Researcher: The target is a HEPN domain-containing protein: MTTDEKKKDLALYRLQQAKETLDEAEFLLKGKKSPRAVINRAYYAMFYALLALLIFEPYSSSKHSGVLSYFNQKFIKNGLLPKRLGESINTAFELRQRGDYREYVEITYEQVEPFIKKTQEFIEEVRNYLQGQLLI

The starting minibinder is: MSEFLKELLDTISDYIKDLLPPEELFKKLDKLIKEAEKEAKPSDKKVIAEVKAIVAKYKAKSKKVPKPGLMAFYFKLYYALFDVLDALQ

Structure prediction before any mutation:
């Protein structure tokens, strides 16, 4: 298996991981579980899709801030992906991080329910981009 | 003006990458604004004023941002300036 074939396989694995994590967020939402659990799964689903995207980039980082910064600069600032994807993952990150002040206790189903569709769109836009670039 | 805005975004991105403290960031942004003012055409003055207002707003807020909120704070600043860039294109 060539290096390019290995990268393609890993990207497909990450996109599948993203989809499975989104399915978990949907299950939690339908089961009326904690809104924090729902947004946590939605955030990680988008993050795994980002990891698929970064497989083909000359960049690596174990930090979420580094990954998101690279995504903003390479893909959002340059118009390669729609601005709304950056807004979706950034808002999910913010909602996920609320926890040591009263902001967390006010996270509602109304705030997190839209992220099921936003996350689905995020994954599909990344998949479509990678397919359009013939990387997967 | 697009290159000026892109340079501001690049600078903020460096601070997002490693979640660096904001004090030096705002010094760097103020320096870039000052440099842009030296070379500004009359048609650029509205854009520069808008950028100055955004940077001043976030500079004031930065003194009250706890460490767990720093990444979200930087993203808000980034996208506020990106909206200005987007409007130019």
């Amino acid at each position: 298996m060539t290096t390019d074939e290995k990268k393609k396989d890993l990207a497909l694995y990450r996109l599948q991981q993203a989809k499975e994590t989104l399915d978990e967020a949907e299950f939690l939402l339908k089961g009326k579980k904690s809104p924090r659990a729902v947004i946590n799964r939605a955030y990680y689903a988008m993050f795994y899709a980002l990891l698929a995207l970064l497989i083909f980039e000359p960049y690596s980082s174990s930090k979420h801030s580094g990954v998101l910064s690279y995504f903003n600069q390479k893909f959002i600032k340059n118009g390669l992906l729609p601005k709304r994807l950056g807004e979706s993952i950034n808002t999910a990150f913010e909602l996920r991080q609320r926890g040591d002040y009263r902001e967390y206790v006010e996270i509602t189903y109304e705030q997190v329910e839209p992220f099921i569709k936003k996350t689905q769109e995020f994954i599909e836009e990344v998949r479509n981009y990678l397919q359009g670039q013939l990387l997967i | 003006m697009s290159e000026f805005l892109k340079e501001l975004l690049d600078t903020i991105s460096d601070y997002i990458k490693d979640l660096l403290p904001p004090e030096e960031l705002f010094k760097k942004l103020d320096k870039l604004i000052k440099e842009a003012e030296k070379e500004a055409k009359p048609s650029d003055k509205k854009v520069i004023a808008e950028v100055k207002a955004i940077v001043a707003k976030y500079k004031a807020k930065s003194k009250k941002v706890p460490k767990p909120g720093l990444m979200a704070f930087y993203f808000k600043l980034y996208y506020a300036l990106f909206d200005v860039l987007d409007a130019l294109q």

Modeller: All structures and outcomes here are computed, not measured, with each effect judged from a predicted interface.

Researcher: How does Y78W in the binder alter the interaction?

Modeller: The predicted interaction is greatly enhanced. Tryptophan keeps tyrosine's packing against target Asn72 and Gln73 and its hydrogen bond to Gln73, and also reaches Ile76 and Lys77. The larger ring probably covers this helical surface better. This variant becomes the baseline.

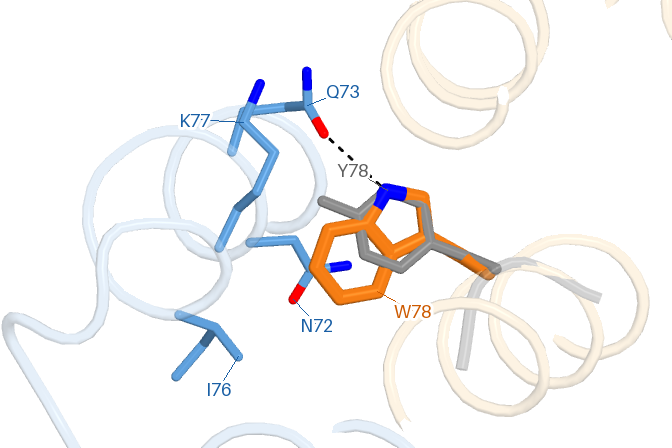
Y78W with target Asn72, Gln73, Ile76 and Lys77, showing the old side chain in gray, the new in orange and the target's residues in blue. In every panel, a dashed line is a polar contact in that particular model; only those that persist from model to model count as bonds in the text.

Researcher: Does V65L give better affinity than the baseline?

Modeller: No, predicted affinity is about equal. Neither side chain makes lasting contact with the target from this binder loop, and the baseline stays.

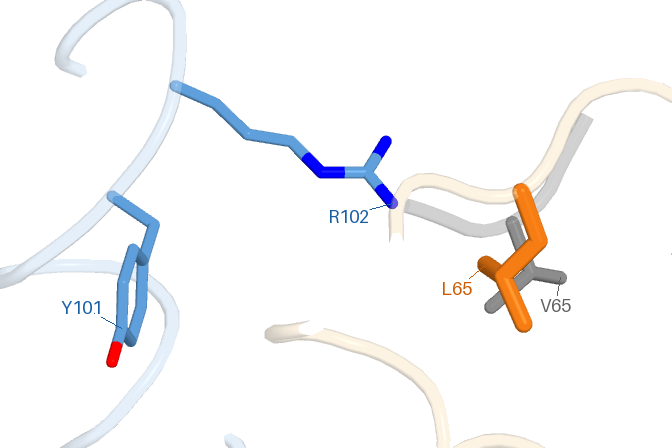
V65L with target Tyr101 and Arg102.

Researcher: With P66A and F82W, is binding tighter or looser?

Modeller: Much looser, as modelled. Alanine gives up only a glancing loop contact with target Tyr101, while tryptophan on helix 4 meets target Ile76, Lys77 and Lys83 as phenylalanine does. These contacts don't explain the drop.

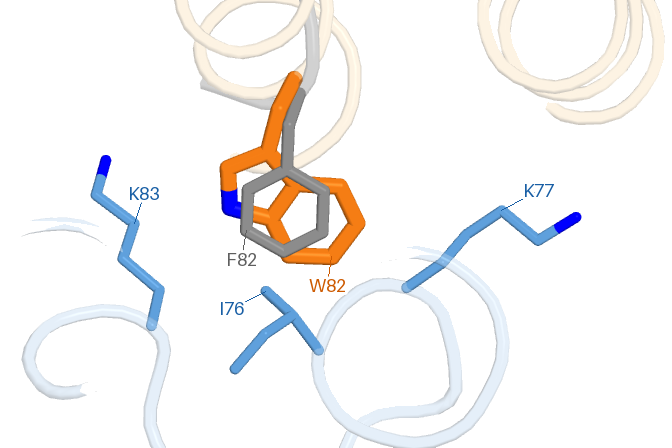
F82W with target Ile76, Lys77 and Lys83.

Researcher: L19F, P66R, F75P and Y79V: keep or toss?

Modeller: Toss; predicted binding worsens sharply, and the binder cannot be placed reliably. Besides changing two loop residues, the variant removes helix 4 rings that cover target Leu68, Asn72 and Ile76. Proline may also distort that helix, but no single mutation can be blamed.

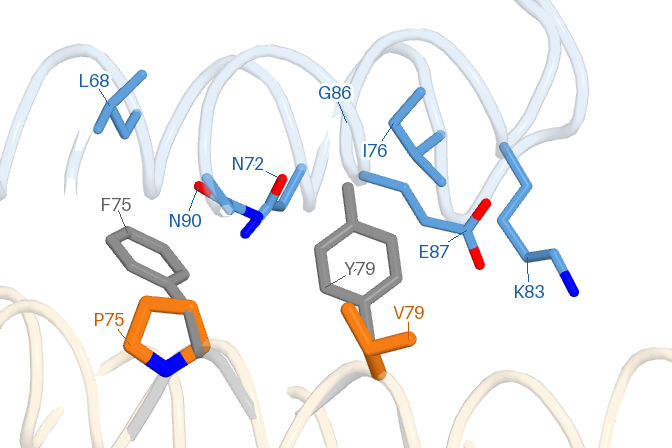
Y79V and F75P laid onto the baseline pose, with target residues including Leu68, Asn72 and Ile76.

Researcher: Does binding rise after F75L and Y79F?

Modeller: No, it stays about flat in the prediction, so neither is kept. Binder Leu75 still meets target Leu68 and Asn90. Binder Phe79 loses the hydrogen bond to target Asn72 but lies against Ile76, Gly86, Glu87 and Asn90, suggesting that the hydroxyl is dispensable.

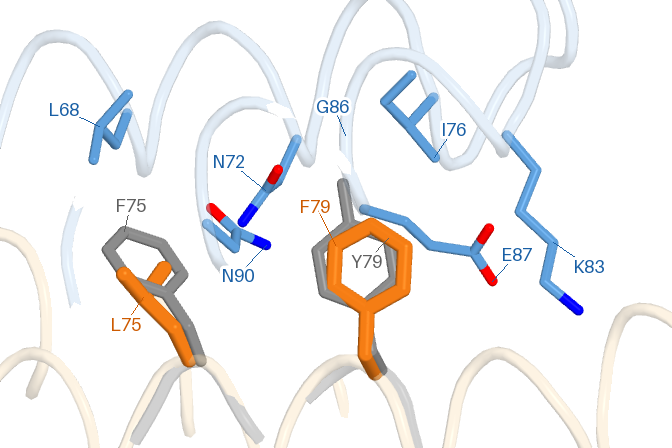
Y79F and F75L with target residues including Leu68, Asn72, Ile76 and Asn90.

Researcher: What is the expected outcome of M71L with W78H?

Modeller: Probably much diminished binding, with no dependable pose. In the baseline, Met71 on helix 4 fits against target His64, Ser65, Leu68 and Phe93. Branched leucine may fit there less well, and histidine offers less surface than binder Trp78, but the effects cannot be separated.

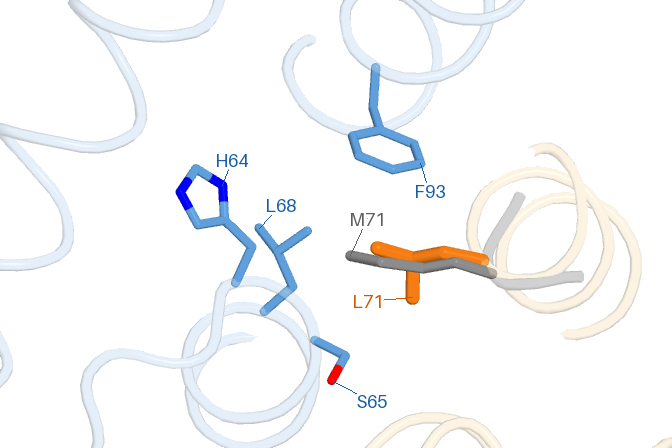
M71L with target His64, Ser65, Leu68 and Phe93.

Researcher: How do D18A and D86L alter the interaction?

Modeller: The modelled interaction is diminished. Alanine on helix 1 loses the salt bridge to target Lys63. Leucine on helix 4, replacing an aspartate with no stable contact, only grazes target Lys83. Binder Ile16 also loses hold of target Ser65. The missing charge pair is a plausible cause.

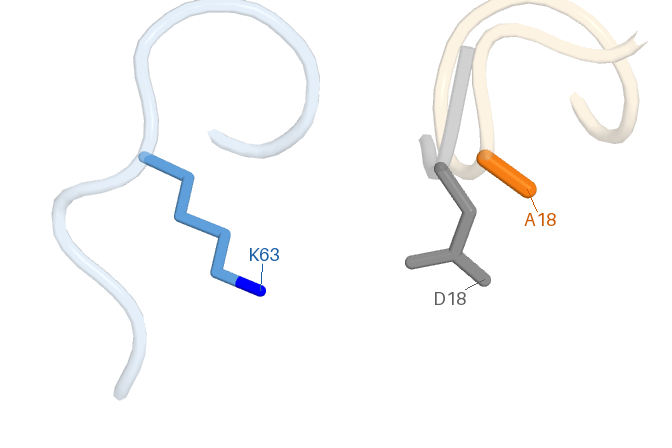
D18A with target Lys63.

Researcher: Do L9F and K17R improve affinity?

Modeller: No, predicted affinity is poorer. Both helix 1 positions keep their contacts, with target Lys77 and Ser65 respectively, and arginine adds target Gly66. However, binder Asp10 and Asp18 lose their salt bridges to target Lys77 and Lys63, so the bulkier residues may be unsettling their neighbours.

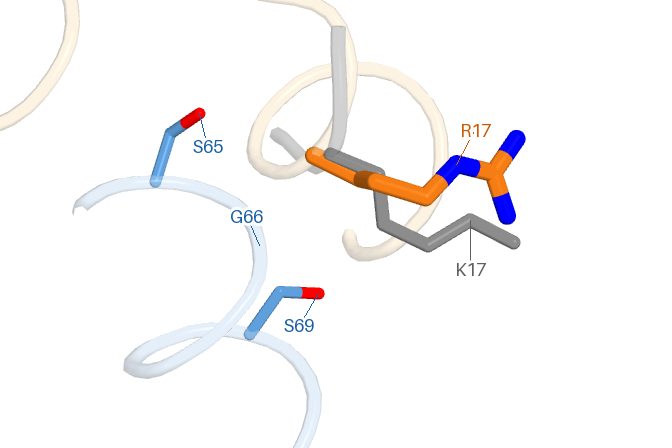
K17R with target Ser65, Gly66 and Ser69.

Researcher: Does a variant with D10I, L19H, M71Q and F82W bind more tightly or more loosely?

Modeller: Far more loosely, by prediction, and its placement is uncertain. Isoleucine cannot reproduce the bonds from binder Asp10 to target Gln73 and Lys77, and glutamine brings polarity where binder Met71 meets target Leu68 and Phe93. Either could contribute, as could the other two mutations.

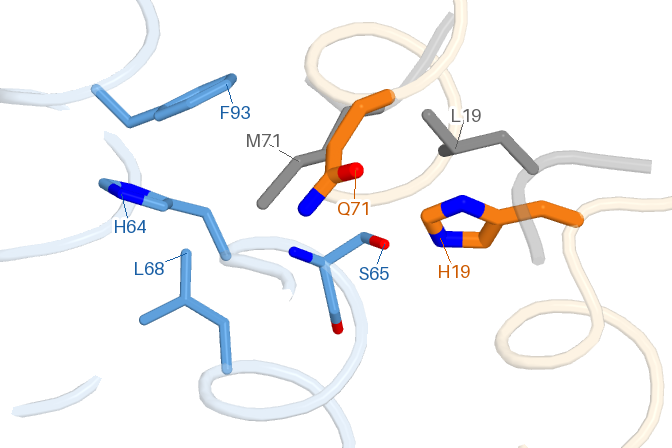
M71Q and L19H laid onto the baseline pose, with target His64, Ser65, Leu68 and Phe93.

Researcher: Y79N alone: keep or toss?

Modeller: Toss; computed binding is far worse, with no trustworthy pose. The baseline tyrosine rests against target Asn72, Ile76, Lys83 and Gly86. Asparagine can form hydrogen bonds but lacks the ring. Since phenylalanine is tolerated alongside F75L, broad packing seems to be what matters.

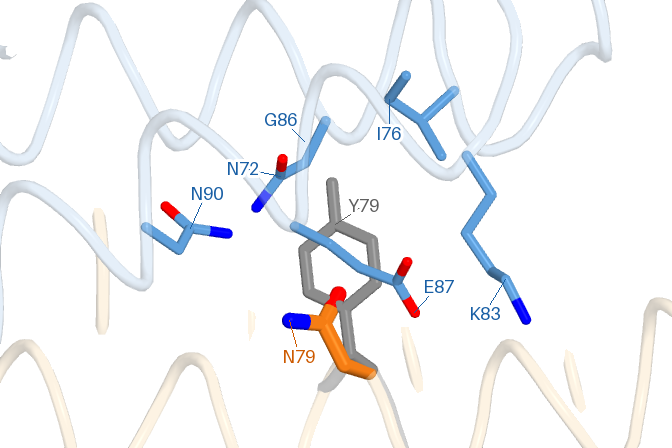
Y79N laid onto the baseline pose, with target residues including Asn72, Ile76 and Gly86.

Researcher: Does binding rise after L5V and Y79W?

Modeller: Yes, predicted binding rises, and both join the baseline. Tryptophan gives up target Asn72, keeps Ile76, Lys83 and Gly86, and adds Glu87 and Asn90. Binder Asp86 also gains a salt bridge to target Lys83. Position 5 on helix 1 has no stable target contact either way, so the larger ring is the likelier cause, though it isn't tested alone.

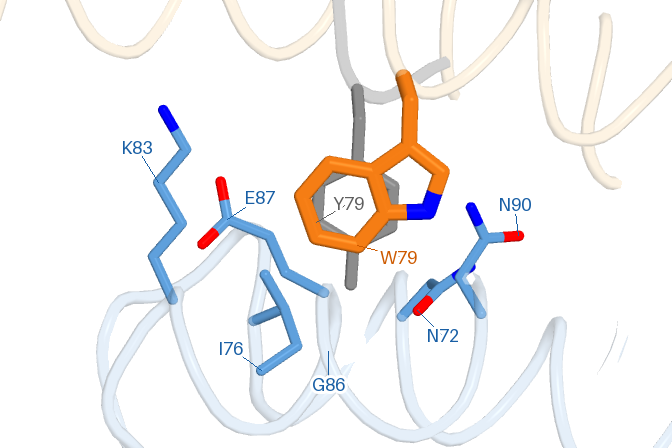
Y79W with target Asn72, Ile76, Lys83, Gly86, Glu87 and Asn90.

Researcher: What is expected from L9P, D18P, P68A and F82W?

Modeller: Probably much weaker binding, and no clear pose emerges. Two prolines enter helix 1 at positions that contact target Lys77 and Lys63. Proline lacks the backbone hydrogen that helices rely on, so distortion is plausible, though the helix 4 mutations may also contribute.

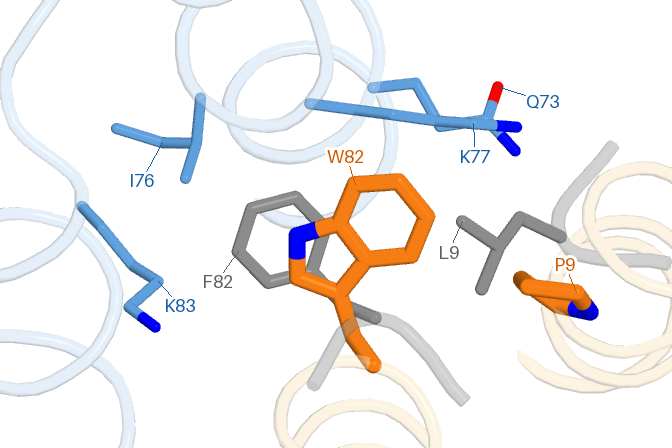
F82W and L9P with target Gln73, Ile76, Lys77 and Lys83.

Researcher: How do K6D, P68E, F75L and K76R alter the interaction?

Modeller: The predicted interaction is enhanced, and all four enter the baseline. Binder Asp6 on helix 1 and Arg76 on helix 4 turn faint contacts into salt bridges with target Lys77 and Glu94, respectively. Binder position 68 trades a backbone hydrogen bond with target Gln97 for packing against Tyr101, and position 75 shifts from target Leu68 and Ser69 to Phe93. Better charge pairing may explain the gain, but no mutation is isolated.

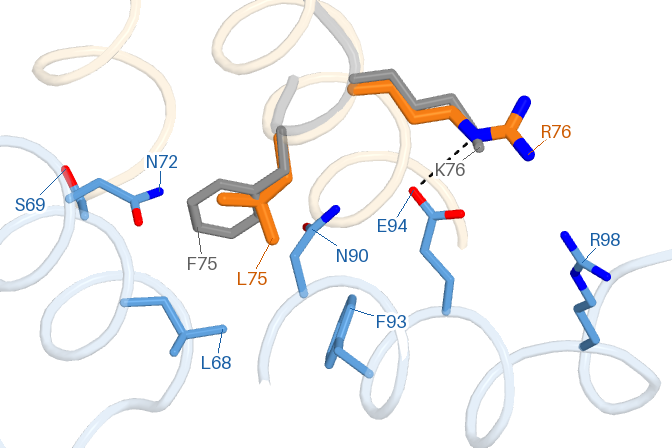
F75L and K76R with target residues including Leu68, Ser69, Phe93 and Glu94.

Researcher: Do I12V and K17A give better affinity?

Modeller: No, computed affinity is about equal, and the baseline stands. On helix 1, position 12 has no stable target contact with either residue. Position 17 keeps its backbone hydrogen bond to target Ser65, which apparently doesn't need the lysine side chain.

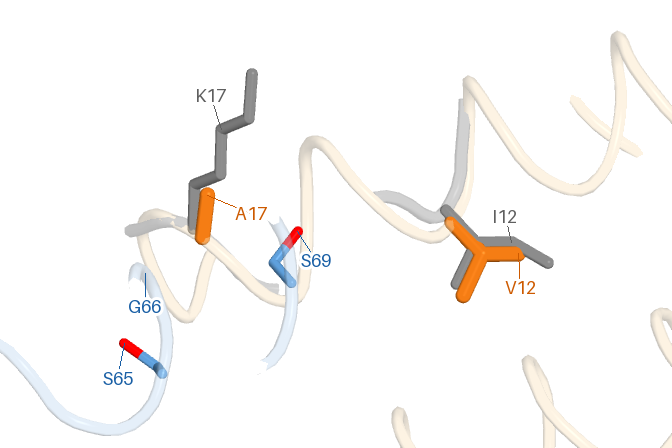
K17A and I12V with target Ser65, Gly66 and Ser69.

Researcher: Is binding tighter or looser when K17A comes with L85Y?

Modeller: Neither; it is predicted to bind about as well, so neither is kept. Binder Ala17 again preserves the backbone bond. Tyrosine on helix 4 leans on target Lys77 as leucine does, finding no new partner for its ring.

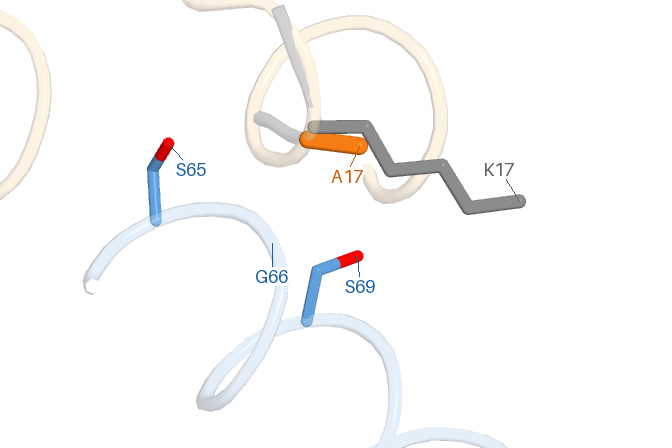
K17A with target Ser65, Gly66 and Ser69.

Researcher: D10Y: keep or toss?

Modeller: Toss; modelled binding worsens greatly. Asp10 on binder helix 1 makes a hydrogen bond to target Gln73 and a salt bridge to Lys77, whereas tyrosine merely brushes Gln73. This spot appears to need a compact, negatively charged group.

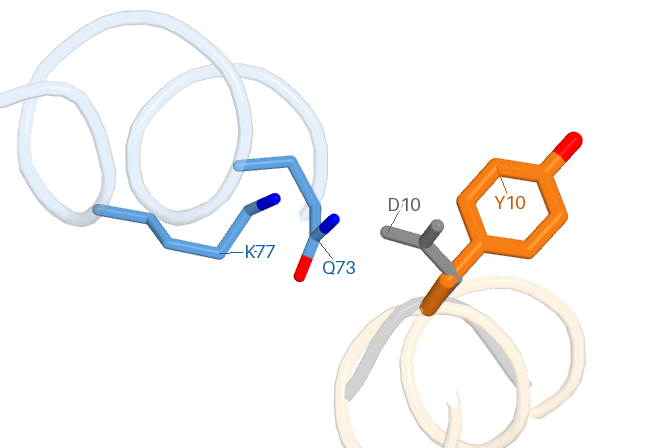
D10Y with target Gln73 and Lys77.

Researcher: Does binding rise after W78L?

Modeller: No, predicted binding falls steeply, leaving no reliable pose. The baseline tryptophan spans target Asn72, Gln73 and Lys77 and hydrogen-bonds to Gln73. Leucine is smaller and has no polar group, so it probably sacrifices both coverage and that bond.

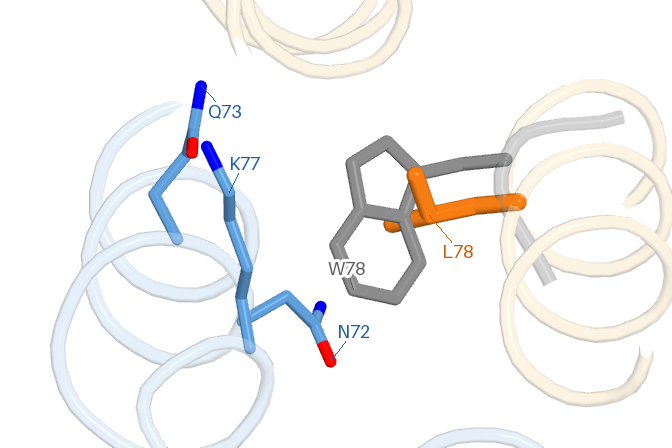
W78L with target Asn72, Gln73 and Lys77.

Researcher: What is the expected outcome of L9Q, K17H, A72L and L75S?

Modeller: Probably greatly diminished binding, with the pose unresolved. Polar residues replace the binder leucines that touch target Lys77 and Phe93, while binder position 72 gains bulk near that same Phe93. Lost hydrophobic packing is plausible, but the four effects are entangled.

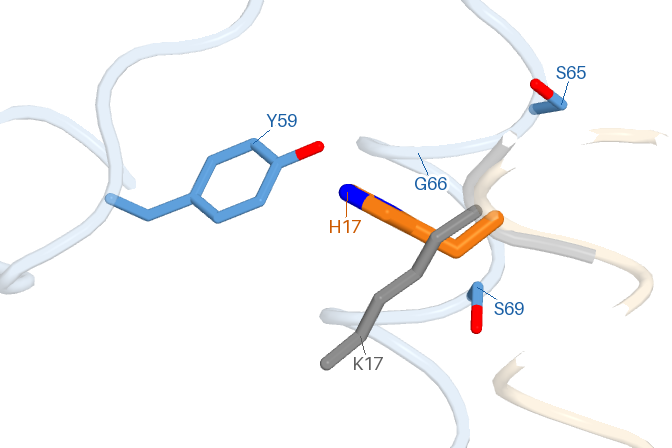
K17H with target Tyr59, Ser65, Gly66 and Ser69.

Researcher: Which design is best overall?

Modeller: The one carrying L5V, K6D, P68E, F75L, K76R, Y78W and Y79W. It has a confidently modelled interface and is predicted to bind far better than the start. Its sequence is: MSEFVDELLDTISDYIKDLLPPEELFKKLDKLIKEAEKEAKPSDKKVIAEVKAIVAKYKAKSKKVPKEGLMAFYLRLWWALFDVLDALQ

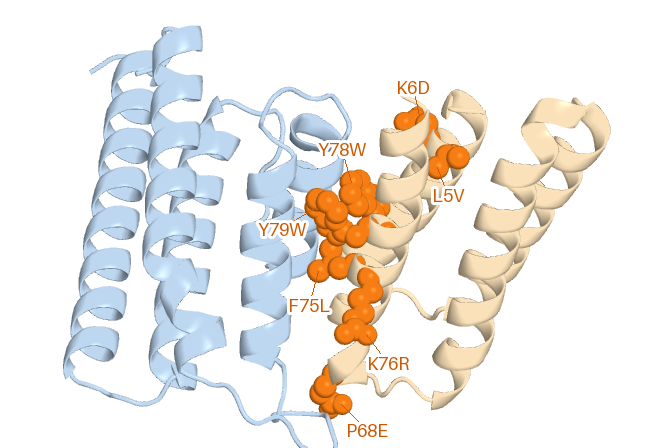
The whole final complex, with the target pale blue, the binder pale orange and side chains that differ from the start as orange spheres.

Researcher: What does this target want from a binder?

Modeller: The predictions favor large aromatics at binder positions 78 and 79, with tryptophans covering the target's helical surface around Gln73, Ile76 and Gly86. Binder Met71, Leu75 and Phe82 extend that packing from target Phe93 to Lys77. Around it they favor complementary charges: binder Asp6 and Asp10 for target Lys77, Asp18 for target Lys63, Asp83 and Asp86 for target Lys83, and Arg76 for target Glu94. Binder Ser13 and the backbone at 16 and 17 add hydrogen bonds to target Ser69 and Ser65.

The clearest things to avoid are small, nonaromatic replacements at binder positions 78 and 79 and a bulky neutral residue at 10. Variants that put proline into the contacting helices, replace binder Met71 or carry F82W are also predicted to bind much worse, though those changes always come with other mutations.